The target is a predicted cysteine synthase from *Clostridium kluyveri*, possibly one domain of it.

Target sequence: MIEDVEEKGLINKDTVIIEPISGNTGIGLAFVAAAKRYHIIITMPESMSDERKKPLKALNVELILTPAKDGMKGAIRRAEELSFQIENSFQPQQ

Starting binder, a nanobody numbered sequentially along the chain shown: QVQLVESGGGVVQAGGSLRLSCAASGSRVIRIVLAWYRQAPGNVRRLVAAINAGDGSTNYEDSVRGRFTISRDNAENTVSLQMNSLKPEDTAIYYCNVRYRRLFETEPYDSWGQGTQVTVSS

Computed backbone of the complex, before any changes:
Amino acid sequence: MIEDVEEKGLINKDTVIIEPISGNTGIGLAFVAAAKRYHIIITMPESMSDERKKPLKALNVELILTPAKDGMKGAIRRAEELSFQIENSFQPQQ
Amino acid sequence: QVQLVESGGGVVQAGGSLRLSCAASGSRVIRIVLAWYRQAPGNVRRLVAAINAGDGSTNYEDSVRGRFTISRDNAENTVSLQMNSLKPEDTAIYYCNVRYRRLFETEPYDSWGQGTQVTVSS
């Protein structure tokens, strides 16, 4: 996905990638984007296990925790809000 | 980091309308609040209207509620103030303001426009 978007010219070095983490499905994309040195923001519920939070913190990804009561819908909503707050951003399609 | 370009001020008769616009651009920042302030001669700068950059919620000074509307256009990264039913007491320099933070930082910053004069004559 990230390589395809790069090849199509949909993102550049100034683009901020925004990814809500939904269980295991988004974590791999977050690691690839971080490894390629893209600026990336991850939104996730604060209730997610430390097992999922620790690898992201070790990579110095910008992590935004959302209220546990709002679940994954809260993380997704925050990612959408961030897309309005940041001039040059991209949300990977799933 | 955030650059602001204001427009739309001028002279208008009481009861008239003006639309102020502010282009707010900057990369790798998270805009928090977009706002308009005003400063009348001899007074301090005071908030007129604000819009939350994330959820779009708005806040207005009591004296302009119902007459002024703050809005934003995400595609053009602009914030606007539609001013209707203008009164002489609305005469002031109007300033665009953006509160933002940088990635990996928690401390907010403010950027200000240079101001645009609005004059409402009787």

Every structure and every outcome below is computed, a prediction model's view of the interface and not a laboratory measurement.

### Trial 1: D55→H

D55→H, in CDR2, is predicted to be neutral, so the starting design remains the running best. The binder's D55 sits close to the target's E81, a helix residue, and the two acids carry like charge. Histidine removes that clash and rests against E81 instead. Relieving a repulsion might be expected to help, but the prediction shows no clear gain, which suggests that the D55–E81 pairing costs the starting design little.

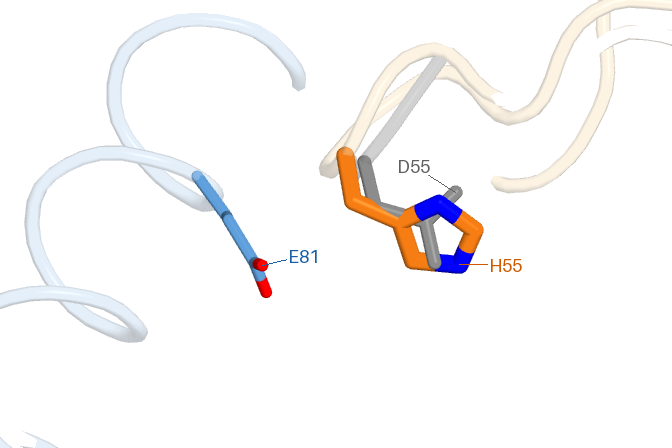
Close-up of D55→H, with the old side chain in gray, the new one in orange and the target's E81 in blue. Each close-up shows one of several predicted models, with close polar atoms joined by dashes; the discussion ignores those that don't recur across predictions.

### Trial 2: I30→F with G54→K

This trial pairs I30→F in CDR1 with G54→K in CDR2, and the predicted effect is strongly negative. The running best is unchanged. Before the swaps, I30 lies against L82, Q85 and I86 of the target, while G54 only grazes E81, F84 and Q85. Afterwards the model no longer places the binder with confidence, so there are no new contacts to interpret. Both new side chains are larger than the old ones, and crowding is a possible reason, but the pair can't be separated here.

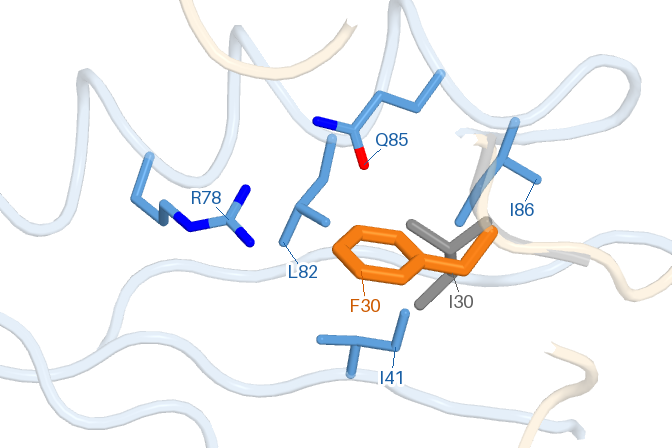
Close-up of I30→F, with the target's I41, R78, L82, Q85 and I86.

### Trial 3: S27→P with G54→V

S27→P in CDR1 and G54→V in CDR2 come out far behind the running best in the prediction, and neither is kept. S27 starts with only a slight touch on the target's E87, and G54 with its light contact to E81, F84 and Q85. Once again the binder loses its confident placement. Proline restricts the backbone and valine adds bulk where glycine had no side chain; either could be responsible, and this trial doesn't say which.

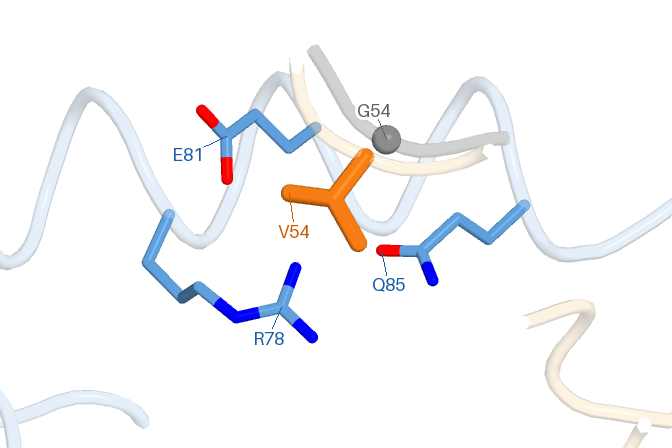
Close-up of G54→V, laid onto the earlier design's pose, with the target's R78, E81 and Q85.

### Trial 4: I30→P with G54→K

Here I30→P in CDR1 joins G54→K in CDR2, and the combination is predicted to be strongly deleterious. The running best stands. I30's nonpolar contact with L82, Q85 and I86 is again at stake, and again no reliable placement survives. Proline is a poor stand-in for isoleucine in a loop that needs a particular shape, which may contribute. But G54→K was also present in trial 2, so the lysine could account for much of both failures.

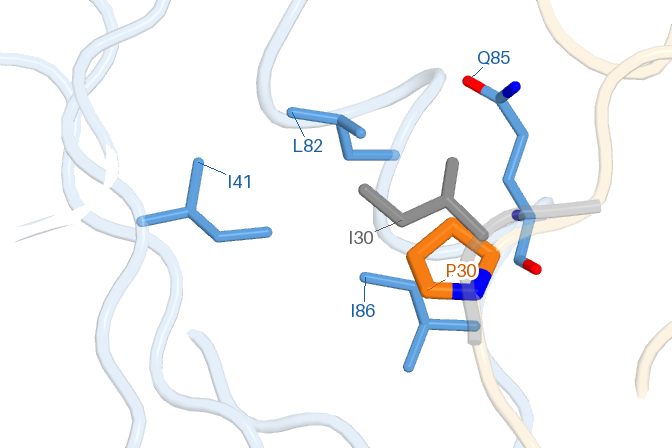
Close-up of I30→P, laid onto the earlier design's pose, with the target's I41, L82, Q85 and I86.

### Trial 5: R28→Y

Swapping R28 for tyrosine in CDR1 is predicted to be neutral, and arginine stays in the running best. R28 hydrogen-bonds to the target's H39, a loop residue, and lies against it. Y28 gives up that hydrogen bond but keeps touching H39, reaches D14 and V16, and forms hydrogen bonds to D14 and to the backbone of K13. Tyrosine is both aromatic and polar, so it plausibly replaces what arginine offered. The longer list of contacts still brings no predicted advantage.

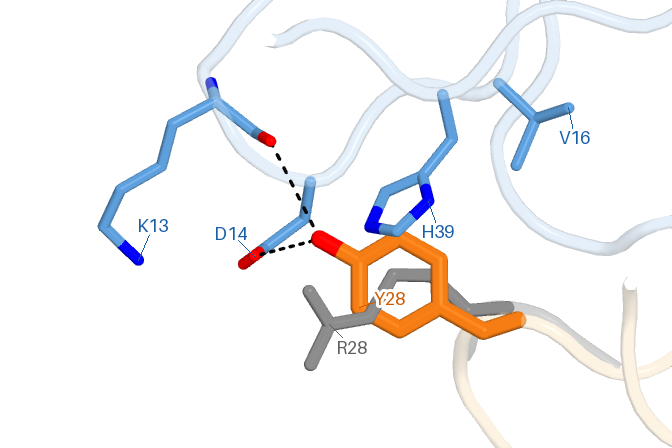
Close-up of R28→Y, with the target's K13, D14, V16 and H39.

### Trial 6: F104→M

F104→M, in CDR3, is predicted to be beneficial and is carried forward, so the running best now has M104. Phenylalanine lies against N60, V61 and E62 of the target, and its backbone hydrogen-bonds to E62. Methionine does exactly the same on both counts. The listed contacts therefore don't explain the gain. They show only that this spot doesn't need an aromatic ring, and that a flexible nonpolar side chain can cover the same three residues.

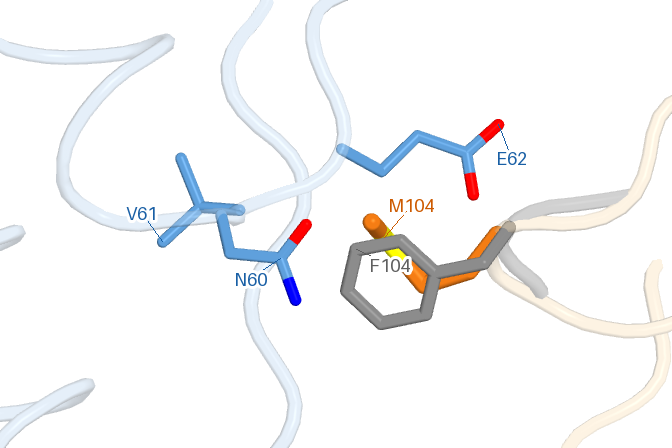
Close-up of F104→M, with the target's N60, V61 and E62.

### Trial 7: G26→A with G54→T

With G26→A in CDR1 and G54→T in CDR2, the design comes out behind in the prediction, and both glycines stay. A26 keeps the backbone hydrogen bond that G26 makes to the target's E87. T54 makes firmer contact with E81 than glycine did and adds a hydrogen bond to Q85, while the binder's S25 gains one to E87. On paper the interface is richer, yet it ranks lower. The contacts don't explain this, and the two swaps can't be judged apart.

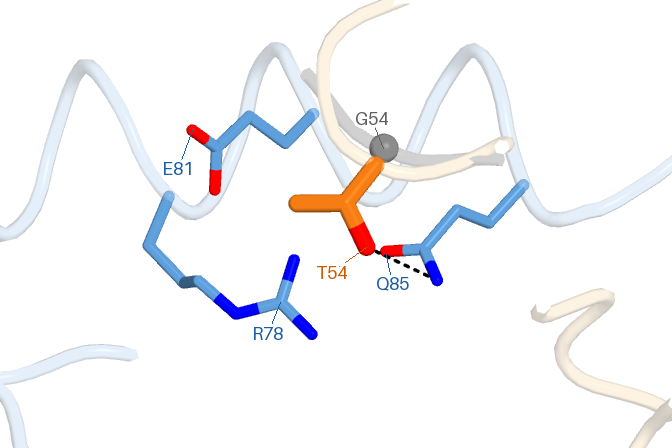
Close-up of G54→T, with the target's R78, E81 and Q85.

### Trial 8: A53→N

A53→N, in CDR2, is predicted to be deleterious, and alanine is retained. A53 makes only light contact with E81, F84 and Q85. N53 hydrogen-bonds to the backbone of F84 and lies against Q85, but the neighboring CDR1 pays for it: the binder's R31 loses its side-chain hydrogen bond to the backbone of F84 and its own backbone hydrogen bond to Q85, gaining only a contact with E87. A likely reading is that the new polar group disturbs bonds that were already in place.

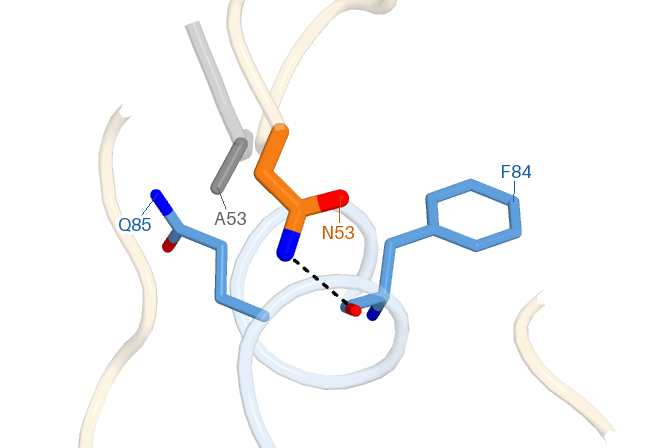
Close-up of A53→N, with the target's F84 and Q85.

### Trial 9: I30→D

I30→D is a single swap in CDR1, and the predicted effect is strongly negative. Isoleucine stays in the running best. I30 contributes nonpolar contact with L82, Q85 and I86; with aspartate there, the model no longer settles on a confident placement. The probable reason is that a charged side chain is poorly suited to a spot lined by L82 and I86. Since nothing else changed, this loss belongs to position 30 alone.

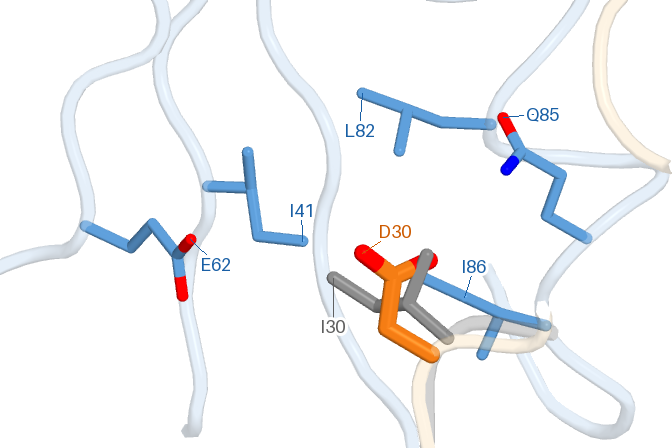
Close-up of I30→D, laid onto the earlier design's pose, with the target's I41, E62, L82, Q85 and I86.

### Trial 10: R28→P with M104→G

R28→P in CDR1 and M104→G in CDR3 are tried together and are predicted to be strongly deleterious, so neither is adopted. R28 had its hydrogen bond and contact with H39; M104 covered N60, V61 and E62. The confident placement disappears with both swaps in. Glycine has no side chain with which to cover those three target residues, which could well matter, but proline at 28 may be just as much to blame.

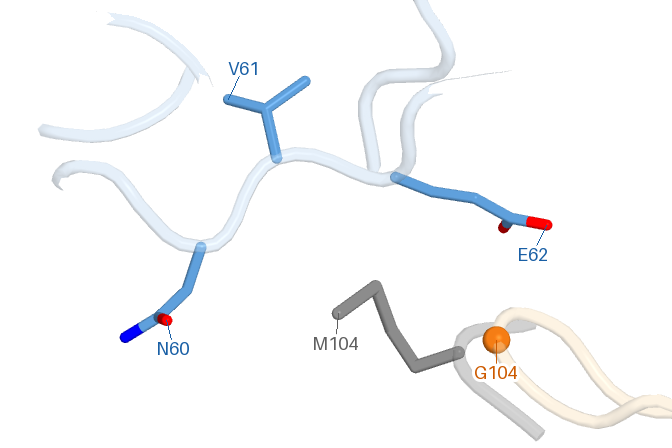
Close-up of M104→G, with the target's N60, V61 and E62.

### Trial 11: L103→V

L103→V, in CDR3, is predicted to be neutral, and leucine remains. In the running best, L103 lies against the target's V16, a strand residue, and H39. The shorter valine keeps V16, lets go of H39 and touches I41 on a neighboring strand, while the binder's R28 picks up contact with V16. Both side chains are nonpolar, so it is reasonable that one can stand in for the other at little predicted cost.

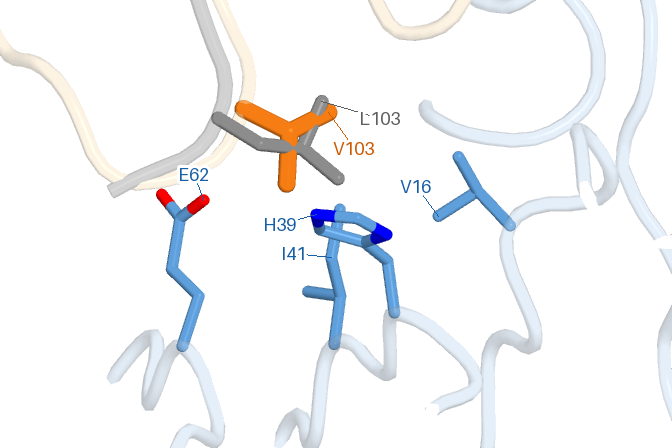
Close-up of L103→V, with the target's V16, H39, I41 and E62.

### Trial 12: M104→L

Replacing M104 with leucine is also predicted to be neutral, and methionine keeps its place in CDR3. The backbone hydrogen bond to E62 survives, as does side-chain contact with E62, but L104 no longer reaches N60 or V61. That narrower contact doesn't register as a loss in the prediction. Position 104 seems to accept more than one nonpolar side chain.

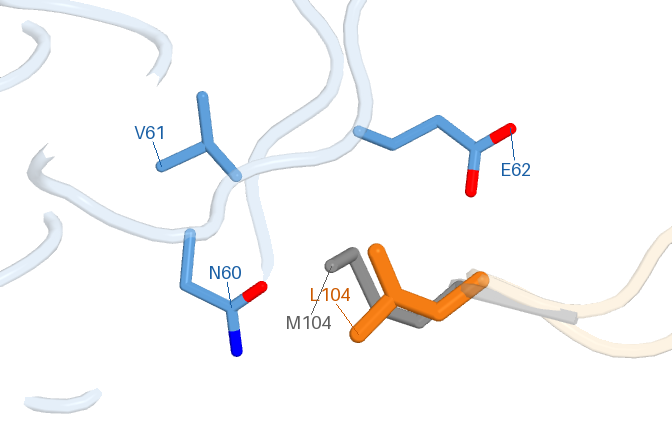
Close-up of M104→L, with the target's N60, V61 and E62.

### Trial 13: I32→S with L103→K

I32→S in CDR1 and L103→K in CDR3 come out far behind in the prediction, and the running best is unchanged. I32 has only a marginal contact with Q85, whereas L103 sits against V16 and H39. The confident placement is lost with the pair. Lysine brings a charge to a position where leucine and valine both made nonpolar contact with V16, so it is the more suspect of the two, though the trial doesn't isolate it.

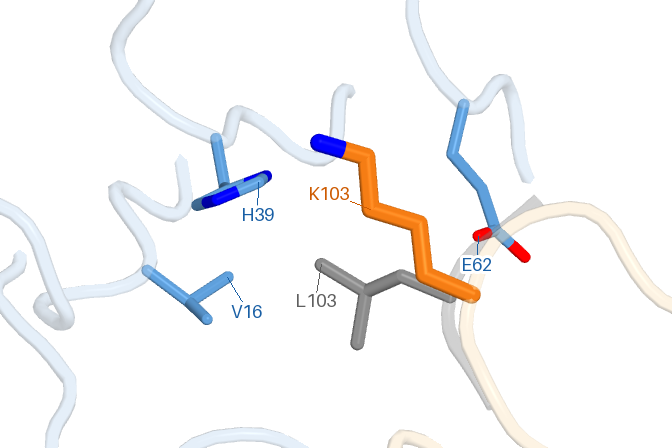
Close-up of L103→K, laid onto the earlier design's pose, with the target's V16, H39 and E62.

### Trial 14: R28→L with R31→K

R28→L and R31→K, both in CDR1, are together predicted to be beneficial, and both enter the running best. L28 gives up arginine's hydrogen bond to H39 but still touches H39 and adds D14. K31 keeps the backbone hydrogen bonds to Q85 and drops the side-chain ones that R31 made to the backbone of F84 and Q85. Polar links are lost overall, so the contacts don't explain the improvement, and the credit can't be divided between the two swaps.

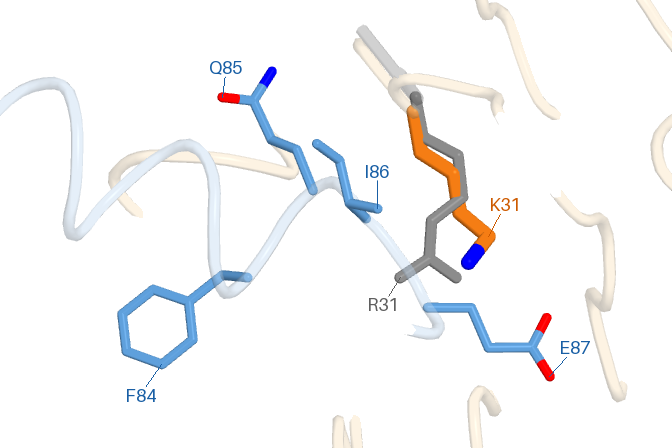
Close-up of R31→K, with the target's F84, Q85, I86 and E87.

### Trial 15: L28→G with A53→F

L28→G in CDR1 and A53→F in CDR2 are predicted to be deleterious as a pair, and the running best keeps L28 and A53. G28 has no lasting contact with the target, so those to D14 and H39 vanish. F53 gains contact with Q85, but the binder's L103 loses its hold on V16. The lost nonpolar contact plausibly outweighs what phenylalanine adds, although the separate contributions remain unknown.

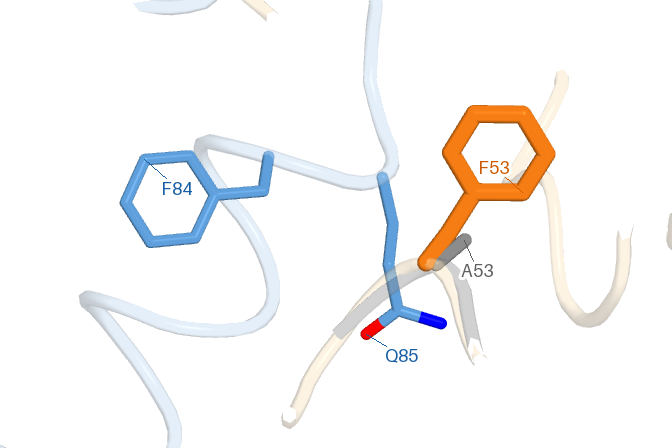
Close-up of A53→F, with the target's F84 and Q85.

### Trial 16: I30→V

I30→V, in CDR1, is predicted to be neutral, and isoleucine stays. V30 still lies against Q85 and I86 but no longer reaches L82, as might be expected of a slightly smaller side chain. Unlike aspartate at this position, valine preserves the nonpolar character, and the confident placement is preserved too.

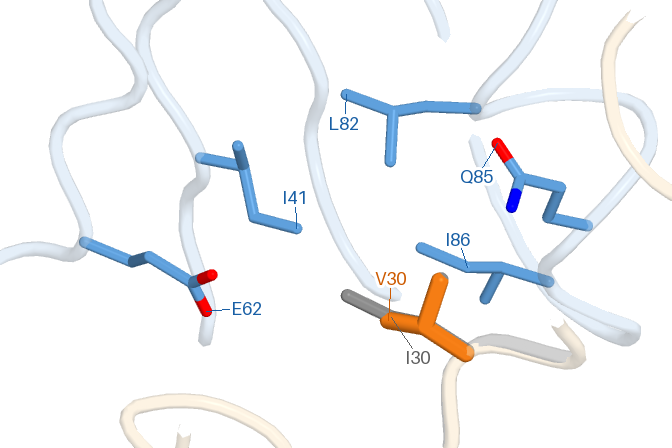
Close-up of I30→V, with the target's I41, E62, L82, Q85 and I86.

### Trial 17: V33→E with G54→A

V33→E in CDR1 and G54→A in CDR2 come out ahead in the prediction, and both are carried forward. Position 33 has no lasting contact with the target before or after. A54 turns glycine's light touch into firmer contact with E81 and Q85. Elsewhere, the framework residue N77 gains a hydrogen bond to E87, N74 loses its contact with F84, and D55 no longer sits close to E81. Alanine's small added surface may help, but the gain belongs to the pair, and V33→E could act without touching the target.

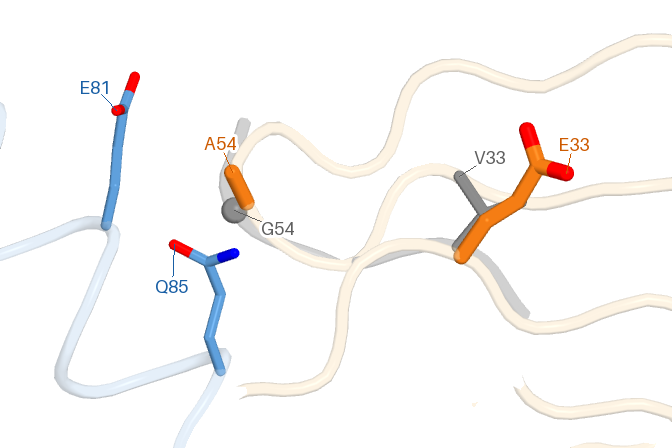
Close-up of G54→A and V33→E, with the target's E81 and Q85.

### The final design

The overall best is the design from trial 17, which carries R28→L, R31→K, V33→E, G54→A and F104→M. It is predicted to be far better than the start, with a confidently placed interface.

Final binder sequence: QVQLVESGGGVVQAGGSLRLSCAASGSLVIKIELAWYRQAPGNVRRLVAAINAADGSTNYEDSVRGRFTISRDNAENTVSLQMNSLKPEDTAIYYCNVRYRRLMETEPYDSWGQGTQVTVSS

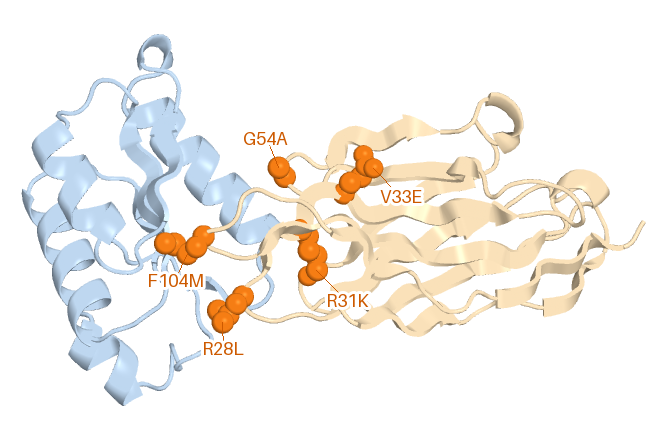
The whole final complex, with the target in pale blue, the binder in pale orange and the side chains that differ from the start as orange spheres.

### What this target wants from a binder

The predictions favor a nonpolar side chain at position 30, facing L82, Q85 and I86. Isoleucine and valine rank alike there, while aspartate alone is enough to lose the placement. Phenylalanine and proline also failed, but only alongside G54→K.

In CDR3, the predictions favor nonpolar side chains at 103, against V16 and its neighbors H39 and I41, and at 104, against the stretch N60 to E62. Leucine and valine are interchangeable at 103; methionine is preferred to phenylalanine at 104, with leucine about level with methionine. Lysine at 103 and glycine at 104 are best avoided, with the caution that each was tested beside another swap. The nearby R101 was never varied; its salt bridge with E62 persists in the final design and is a sensible one to keep.

Position 28, near H39 and D14, is more permissive. Arginine and tyrosine rank alike, and leucine belongs to a winning pair; glycine and proline appear only in losing ones. At 31, lysine is accepted alongside L28, and the backbone hydrogen bonds to Q85 remain.

Where CDR2 meets the E81–Q85 helix, the predictions favor small side chains. Alanine at 54 is part of a winning pair, while lysine, valine and threonine appear only in losing combinations. At 53, alanine is preferred to asparagine, and phenylalanine fared badly in company with L28→G. Extra contacts here are no guarantee of a better ranking: asparagine at 53 gained a hydrogen bond and still came out behind.